# Nanobody mutants against a bacterial 4,5-dioxygenase

The nanobody covers a mixed surface of helices, strands and loops on a bacterial 4,5-dioxygenase, where exposed arginines, a lysine and an aspartate lie among polar and hydrophobic patches. All structures and outcomes here are computational predictions from a structural model, plausible but not verified by measurement.

Target sequence: MKEIKRPVNSHKAYHAHVYYEQETLEFASKLCKEAGDKFNLRVGRTHEALVGPHQKWSCQITFGSKDFDKLVSWLEQNRKELTVLIHALSGNDLEDHTIYAYWLGDSVELDISMFSEIQ

Starting nanobody: EVQLVESGGGVVQPGGSLRLSCAASGFTFSFYAMSWVRQAPGKGPEWVSSIDDEGDDTLYADSVKGRFTISRDNSKNTLYLQMNSLRPEDTALYYCARDLLFSTNGSDLDYLDHSSQGTLVTVSS

Predicted starting complex, target first:
Amino acid sequence: MKEIKRPVNSHKAYHAHVYYEQETLEFASKLCKEAGDKFNLRVGRTHEALVGPHQKWSCQITFGSKDFDKLVSWLEQNRKELTVLIHALSGNDLEDHTIYAYWLGDSVELDISMFSEIQ
Amino acid sequence: EVQLVESGGGVVQPGGSLRLSCAASGFTFSFYAMSWVRQAPGKGPEWVSSIDDEGDDTLYADSVKGRFTISRDNSKNTLYLQMNSLRPEDTALYYCARDLLFSTNGSDLDYLDHSSQGTLVTVSS
């Protein structure tokens, strides 16, 4: 049984990735835009293809430690059934997507093979 | 380990142009915003420009707007700064930095976690 890690605000900056599929794309796009507008945060493209380590379509929100508590709580309340990955930007991409990765909702397997040995 | 190595500095006449490059390694370049910072002799660091991780949004200090263009090529892990219409007051050590947060209100130097050593740009006759 995997233990569920709680989001921990111990870094300066983070990404949140909201995952979706064709039928939930419109909702996810509006969710990300609303988050960006509400908290004045950078919101990336609404992808309709797999990018990076992500095994579902996703939209990225970039945020700092100052917005962590507000954004994470707001996403938990408003994401409905969508999965959200929150990960740190620690300087080590592999650790960011393993040790410092936190899940709202059901986790999604990440393709971490793309990360070379950083250390 | 994170490495940022800049190049392209030198001496140029007022009104001239120069292109700086910053080669990145040791991290997934396409995951991070990047910034250029300069430090003139006897002054503190001054933010110049930032570009988001995908290259869709850019920000510029008022002092360089319309003259400088930031860009990136994620396939080559390289950041660029095209500097046109250079002025003597642009003389400074220029360095690139990994920017952990790309703010719509401008760059915050506290979010630059790694920087290059810098390349000197001198604008003089």

Numbering is sequential along each chain, not by an antibody scheme, and residues belong to the binder unless called the target's. At the start, CDR1 hydrogen-bonds to target D93 and sets F31 against target P53, H97 and F115. The acidic CDR2 pairs with target R42 and R45. CDR3 rests L101 on target T62, F63 and G64 and also reaches target K12 and N40. This design is the first lead.

1. The mutant Y32R, L100K, N105H, Y111D scores far below the starting design. Beforehand, Y32 hydrogen-bonds to target D93, L100 lies against target A13, and Y111 against target K12. Afterward, the model cannot place the binder reliably. Putting charges at three contact sites plausibly disrupts the fit, even though two complement nearby target charges.

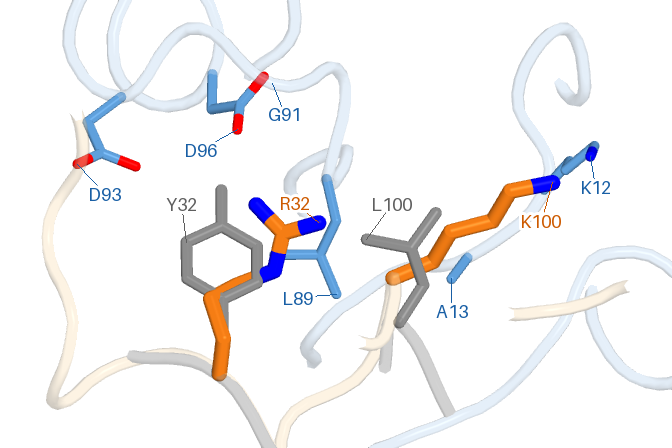
L100K and Y32R are laid onto the earlier pose near target A13, L89 and D93, with old side chains gray, new ones orange and target residues blue. Only one of the repeated predictions is pictured each time, with dashes for its possible hydrogen bonds; the description keeps to bonds found in a majority of the models.

2. R98K with L100V is strongly disfavored by the calculation. In the current lead, R98 only grazes target G91 and L100 meets target A13, yet these conservative edits leave no dependable pose. The two positions may help shape CDR3.

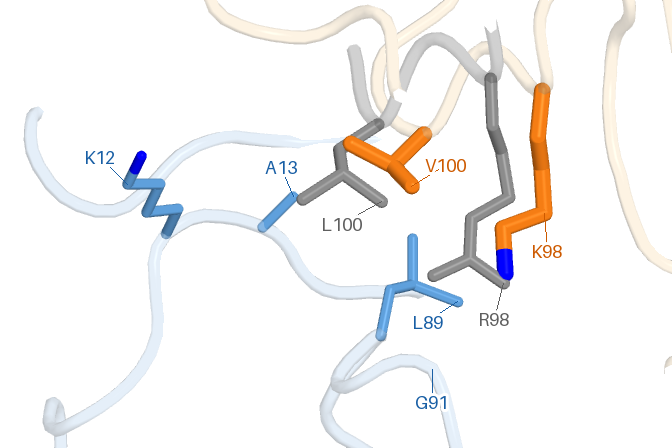
L100V and R98K are shown with target K12, A13, L89 and G91.

3. Y32W, D53E, T104R and Y111T together come out behind in the prediction. Y32, D53 and T104 normally hydrogen-bond to target D93, Q60 and N40, respectively. Larger side chains may not suit that geometry, but the mutant's placement is too uncertain to tell.

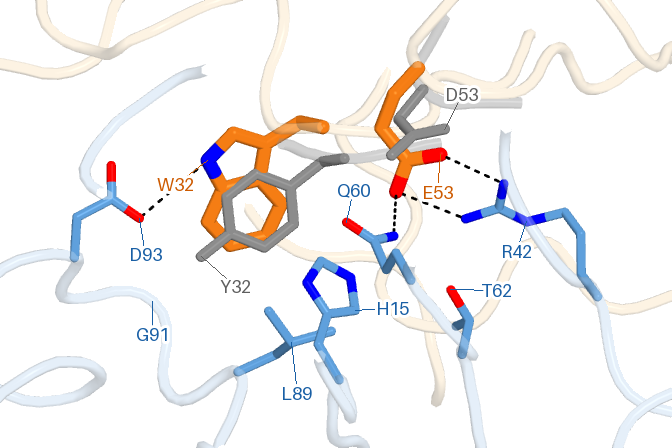
Y32W and D53E are shown with target H15, Q60 and D93.

4. F31L with R98A is expected to reduce affinity. L31 keeps target F115 but loses target P53 and H97, and A98 has no steady partner. CDR2 also loses packing on target R42 and R45 and its bond to target Q60, suggesting a shift beyond the edited sites.

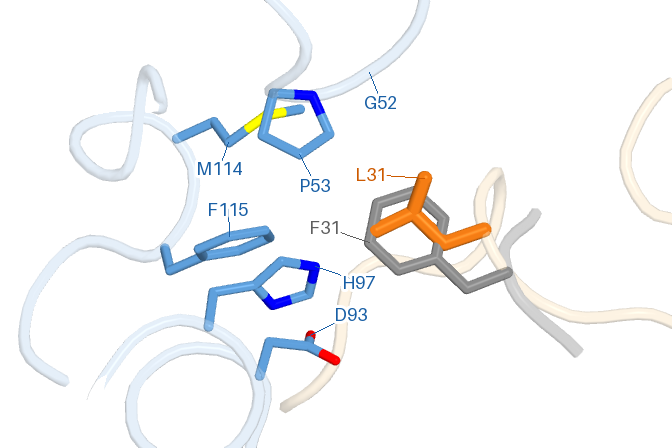
F31L is shown with target P53, H97 and F115.

5. The G26L, E54Q, F102I mutant scores about level with the current lead and is not kept. Q54 gives up the salt bridge to target R45 and the hydrogen bond to target H47, and D53 loses its bond to target Q60. I102 still lies against target R42, L26 only brushes the target's C-terminus, and Y32 gains packing on target D93. Neither the charge at 54 nor the ring at 102 appears essential.

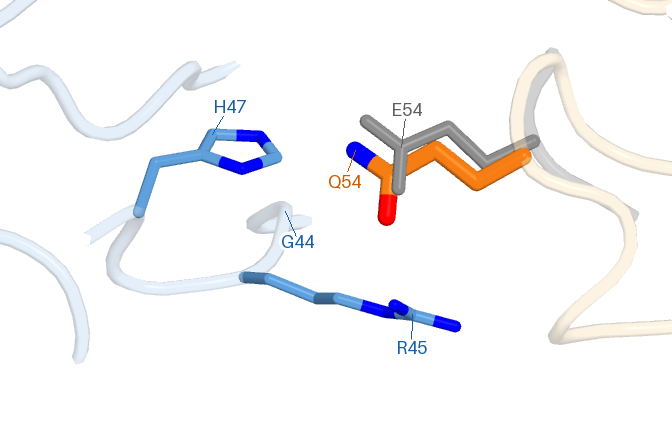
E54Q is shown with target G44, R45 and H47.

6. L101A, N105S and Y111F give a much poorer predicted binder, with no reliable pose. Alanine is probably too short to cover target T62, F63 and G64 as L101 does, although losing the Y111 hydroxyl or changing N105 may contribute.

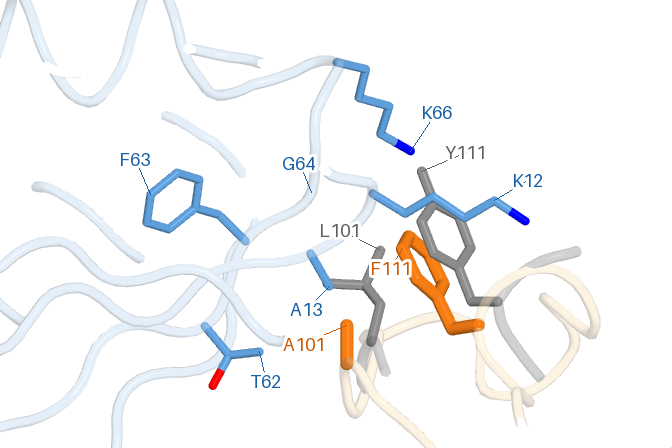
L101A and Y111F are shown with target K12, T62, F63 and G64.

7. Combining F31E, Y32A, L101M and F102Y is expected to reduce affinity sharply. The model finds no convincing arrangement. Likely costs include a carboxylate facing the rings of target P53, H97 and F115, and removal of the hydroxyl that bonds to target D93.

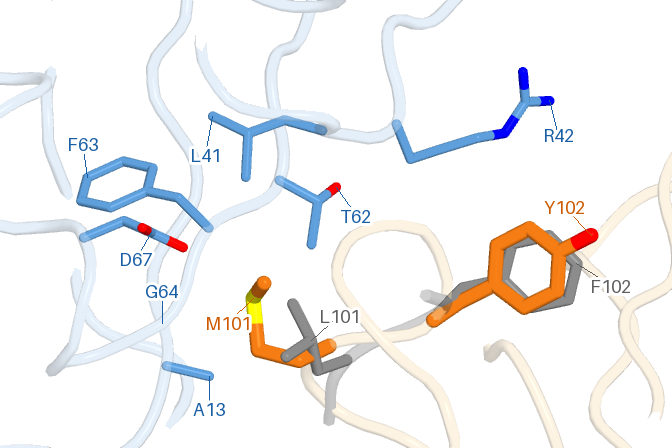
L101M and F102Y are shown with target R42, T62, F63 and G64.

8. F102M with T104K is favored by the calculation and becomes the current lead. M102 preserves packing against target R42, while K104 trades a hydrogen bond to target N40 for packing along target N40 and L41. Around target R42, the S103 backbone gains a hydrogen bond and D57 gains packing, while D52 loses its packing and salt bridge. The two flexible side chains may let CDR3 settle closer to this target loop.

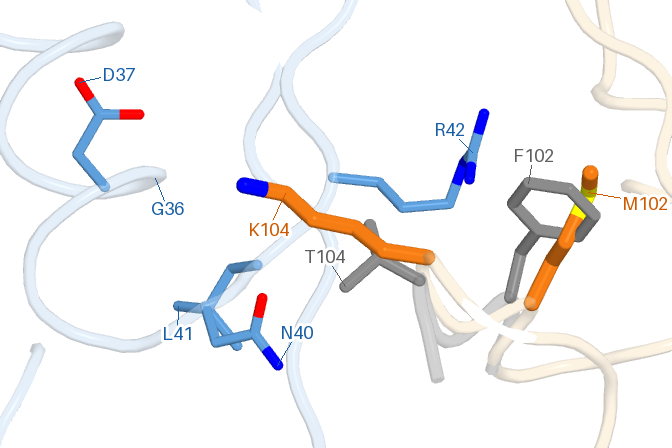
T104K and F102M are shown with target N40, L41 and R42.

9. The F31S, L100M, K104T mutant scores below the current lead. Serine abandons the broad contact of F31 with target G52, P53, H97, M114 and F115. T104 recovers the bond to target N40 but loses target L41. M100 gains packing on target L89, apparently too little to compensate.

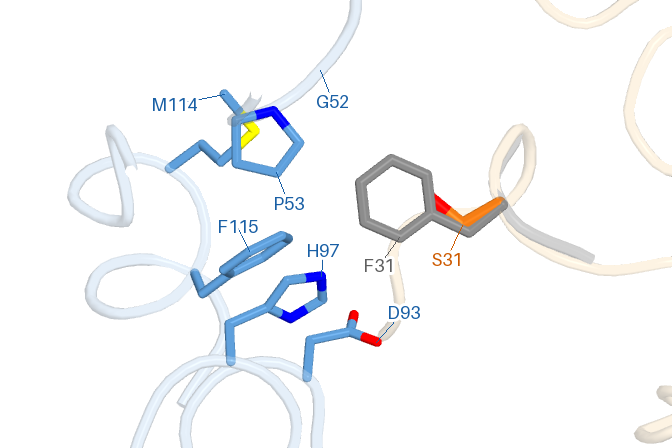
F31S is shown with target P53, H97, M114 and F115.

10. D56E with D113T comes out behind in the prediction. E56 retains both packing and the salt bridge with target R45, and T113 loses only a glancing touch on target G91. The contacts do not explain the decline.

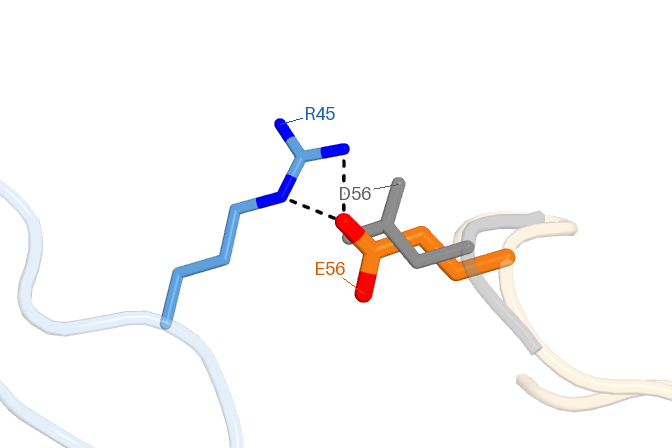
D56E is shown with target R45.

11. The calculation strongly disfavors E54Y, D56N, D57E and R98H together. Y54 lies against target H47, but neither it nor N56 can form a salt bridge with target R45. E57 keeps its bridge to target R42 and D52 regains one, while the S103 backbone bond disappears. Removing both acidic partners of target R45 is a plausible cost, as is replacing R98.

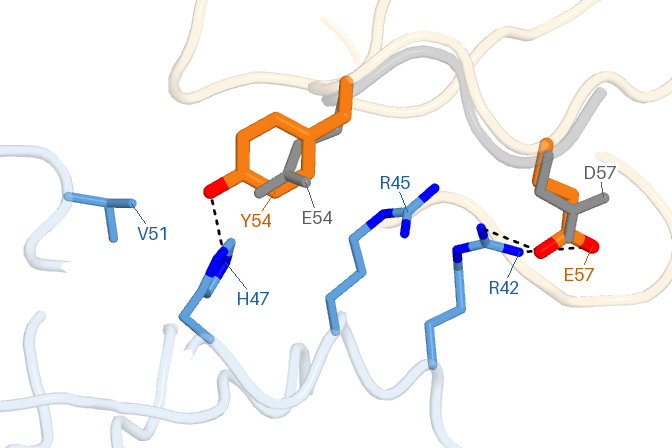
E54Y and D57E are shown with target R42, R45, H47 and V51.

12. F31I, E54Y, D57S and S103G yield a better predicted binder, and all four are carried forward. Y54 lays its ring against target H47 and V51, this time with D56 still paired to target R45. I31 contacts only target F115, and positions 57 and 103 lose their bonds to target R42. Elsewhere, D52 bridges to that arginine again, T28 meets target F115, and L100 meets target L89. The added nonpolar contact may outweigh the losses.

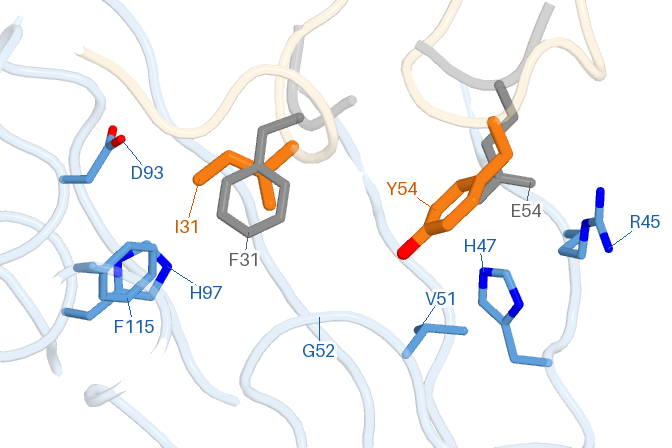
F31I and E54Y are shown with target H47, V51 and F115.

13. D52R with K104I scores far below the current lead and cannot be placed with confidence. R52 puts a positive charge where aspartate pairs with target R42. I104 lacks the amine with which K104, in the current lead, bonds to the target G36 backbone and pairs with target D37. Either change could account for the result.

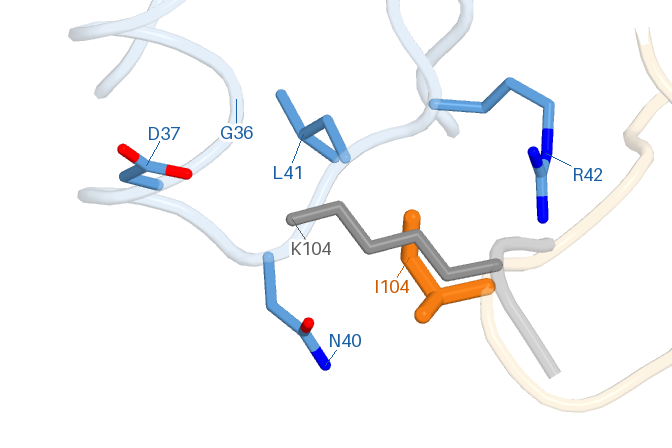
K104I is shown with target G36, D37, N40 and L41.

14. The F27Y, D56L, D110E, Y111W mutant falls far behind in the prediction, and its pose is unresolved. Leucine removes the remaining salt bridge to target R45, and tryptophan may be too bulky beside target K12, but the effects cannot be separated.

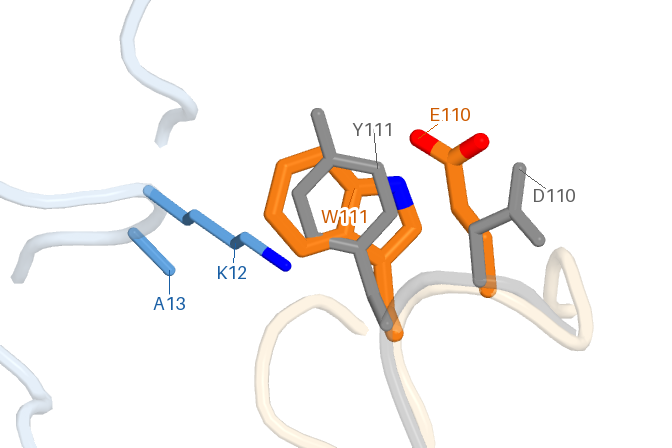
Y111W and D110E are shown with target K12 and A13.

15. D53N, N105D and D110E are expected to enhance affinity, and this mutant becomes the current lead. N53 hydrogen-bonds to target Q60, which D53 had come to touch only lightly; an amide may suit glutamine because it both donates and accepts. E110 keeps the backbone bond to target K12, and D105 has no steady partner. S57 and the G103 backbone gain bonds to target R42 as the D52 salt bridge lapses. I31 gains packing on target D93, while L100 loses it on target L89.

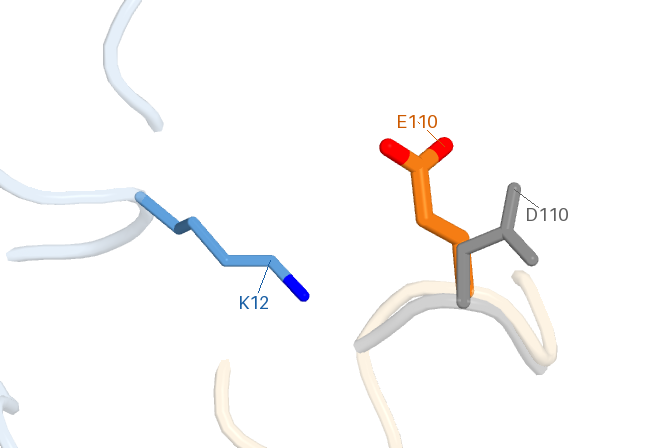
D110E is shown with target K12.

16. I31T with Y111F is a poorer predicted binder than the current lead. The smaller, more polar T31 only skims target D93 and F115, whereas F111 still rests on target K12. Lost packing at 31 is the more visible explanation, though the missing tyrosine hydroxyl may also matter.

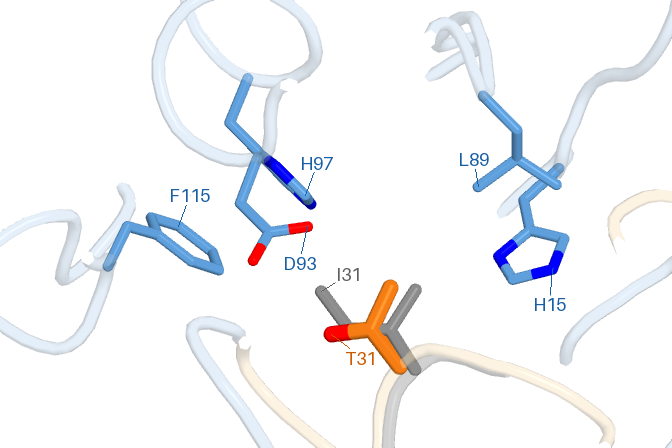
I31T is shown with target H15, L89, D93 and F115.

The best design is mutant 15, carrying F31I, D53N, E54Y, D57S, F102M, S103G, T104K, N105D and D110E. It scores far above the start, and its interface is predicted with confidence.

Final nanobody: EVQLVESGGGVVQPGGSLRLSCAASGFTFSIYAMSWVRQAPGKGPEWVSSIDNYGDSTLYADSVKGRFTISRDNSKNTLYLQMNSLRPEDTALYYCARDLLMGKDGSDLEYLDHSSQGTLVTVSS

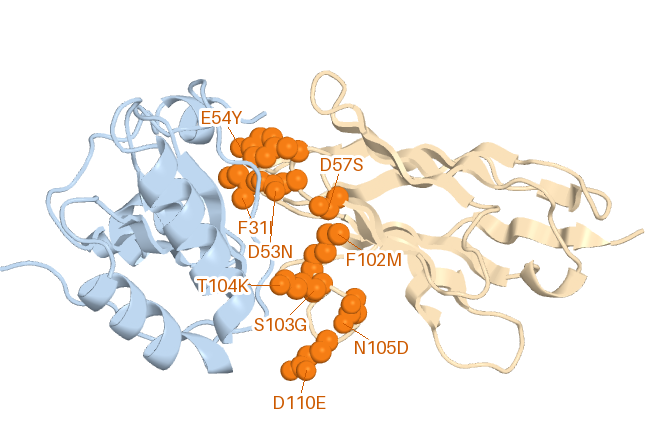
The final complex is shown with the target pale blue, the binder pale orange and side chains that differ from the start as orange spheres.

Because every mutant combines edits, the preferences at single positions are inferences. In CDR1, the predictions favor T28 and Y32 hydrogen-bonding to target D93, with isoleucine or phenylalanine at 31 against target F115. In CDR2, they favor an amide at 53 for target Q60, tyrosine at 54 for target H47 and V51, and aspartate at 56 for target R45. Target R42 can be held without a salt bridge, through hydrogen bonds with S57 and the backbone at 103 and a hydrophobic side chain at 102. The rest of CDR3 does best with L101 on the target strand, K104 reaching target G36 and D37, and the backbone at 110 and ring of Y111 at target K12.

The predictions argue against small polar or acidic residues at 31, a positive charge at 52, and leaving target R45 without an acidic partner. Every mutant that replaces Y32, D56, R98, L100, L101 or Y111 comes out behind, so these are best retained, even where their direct contact with the target is slight.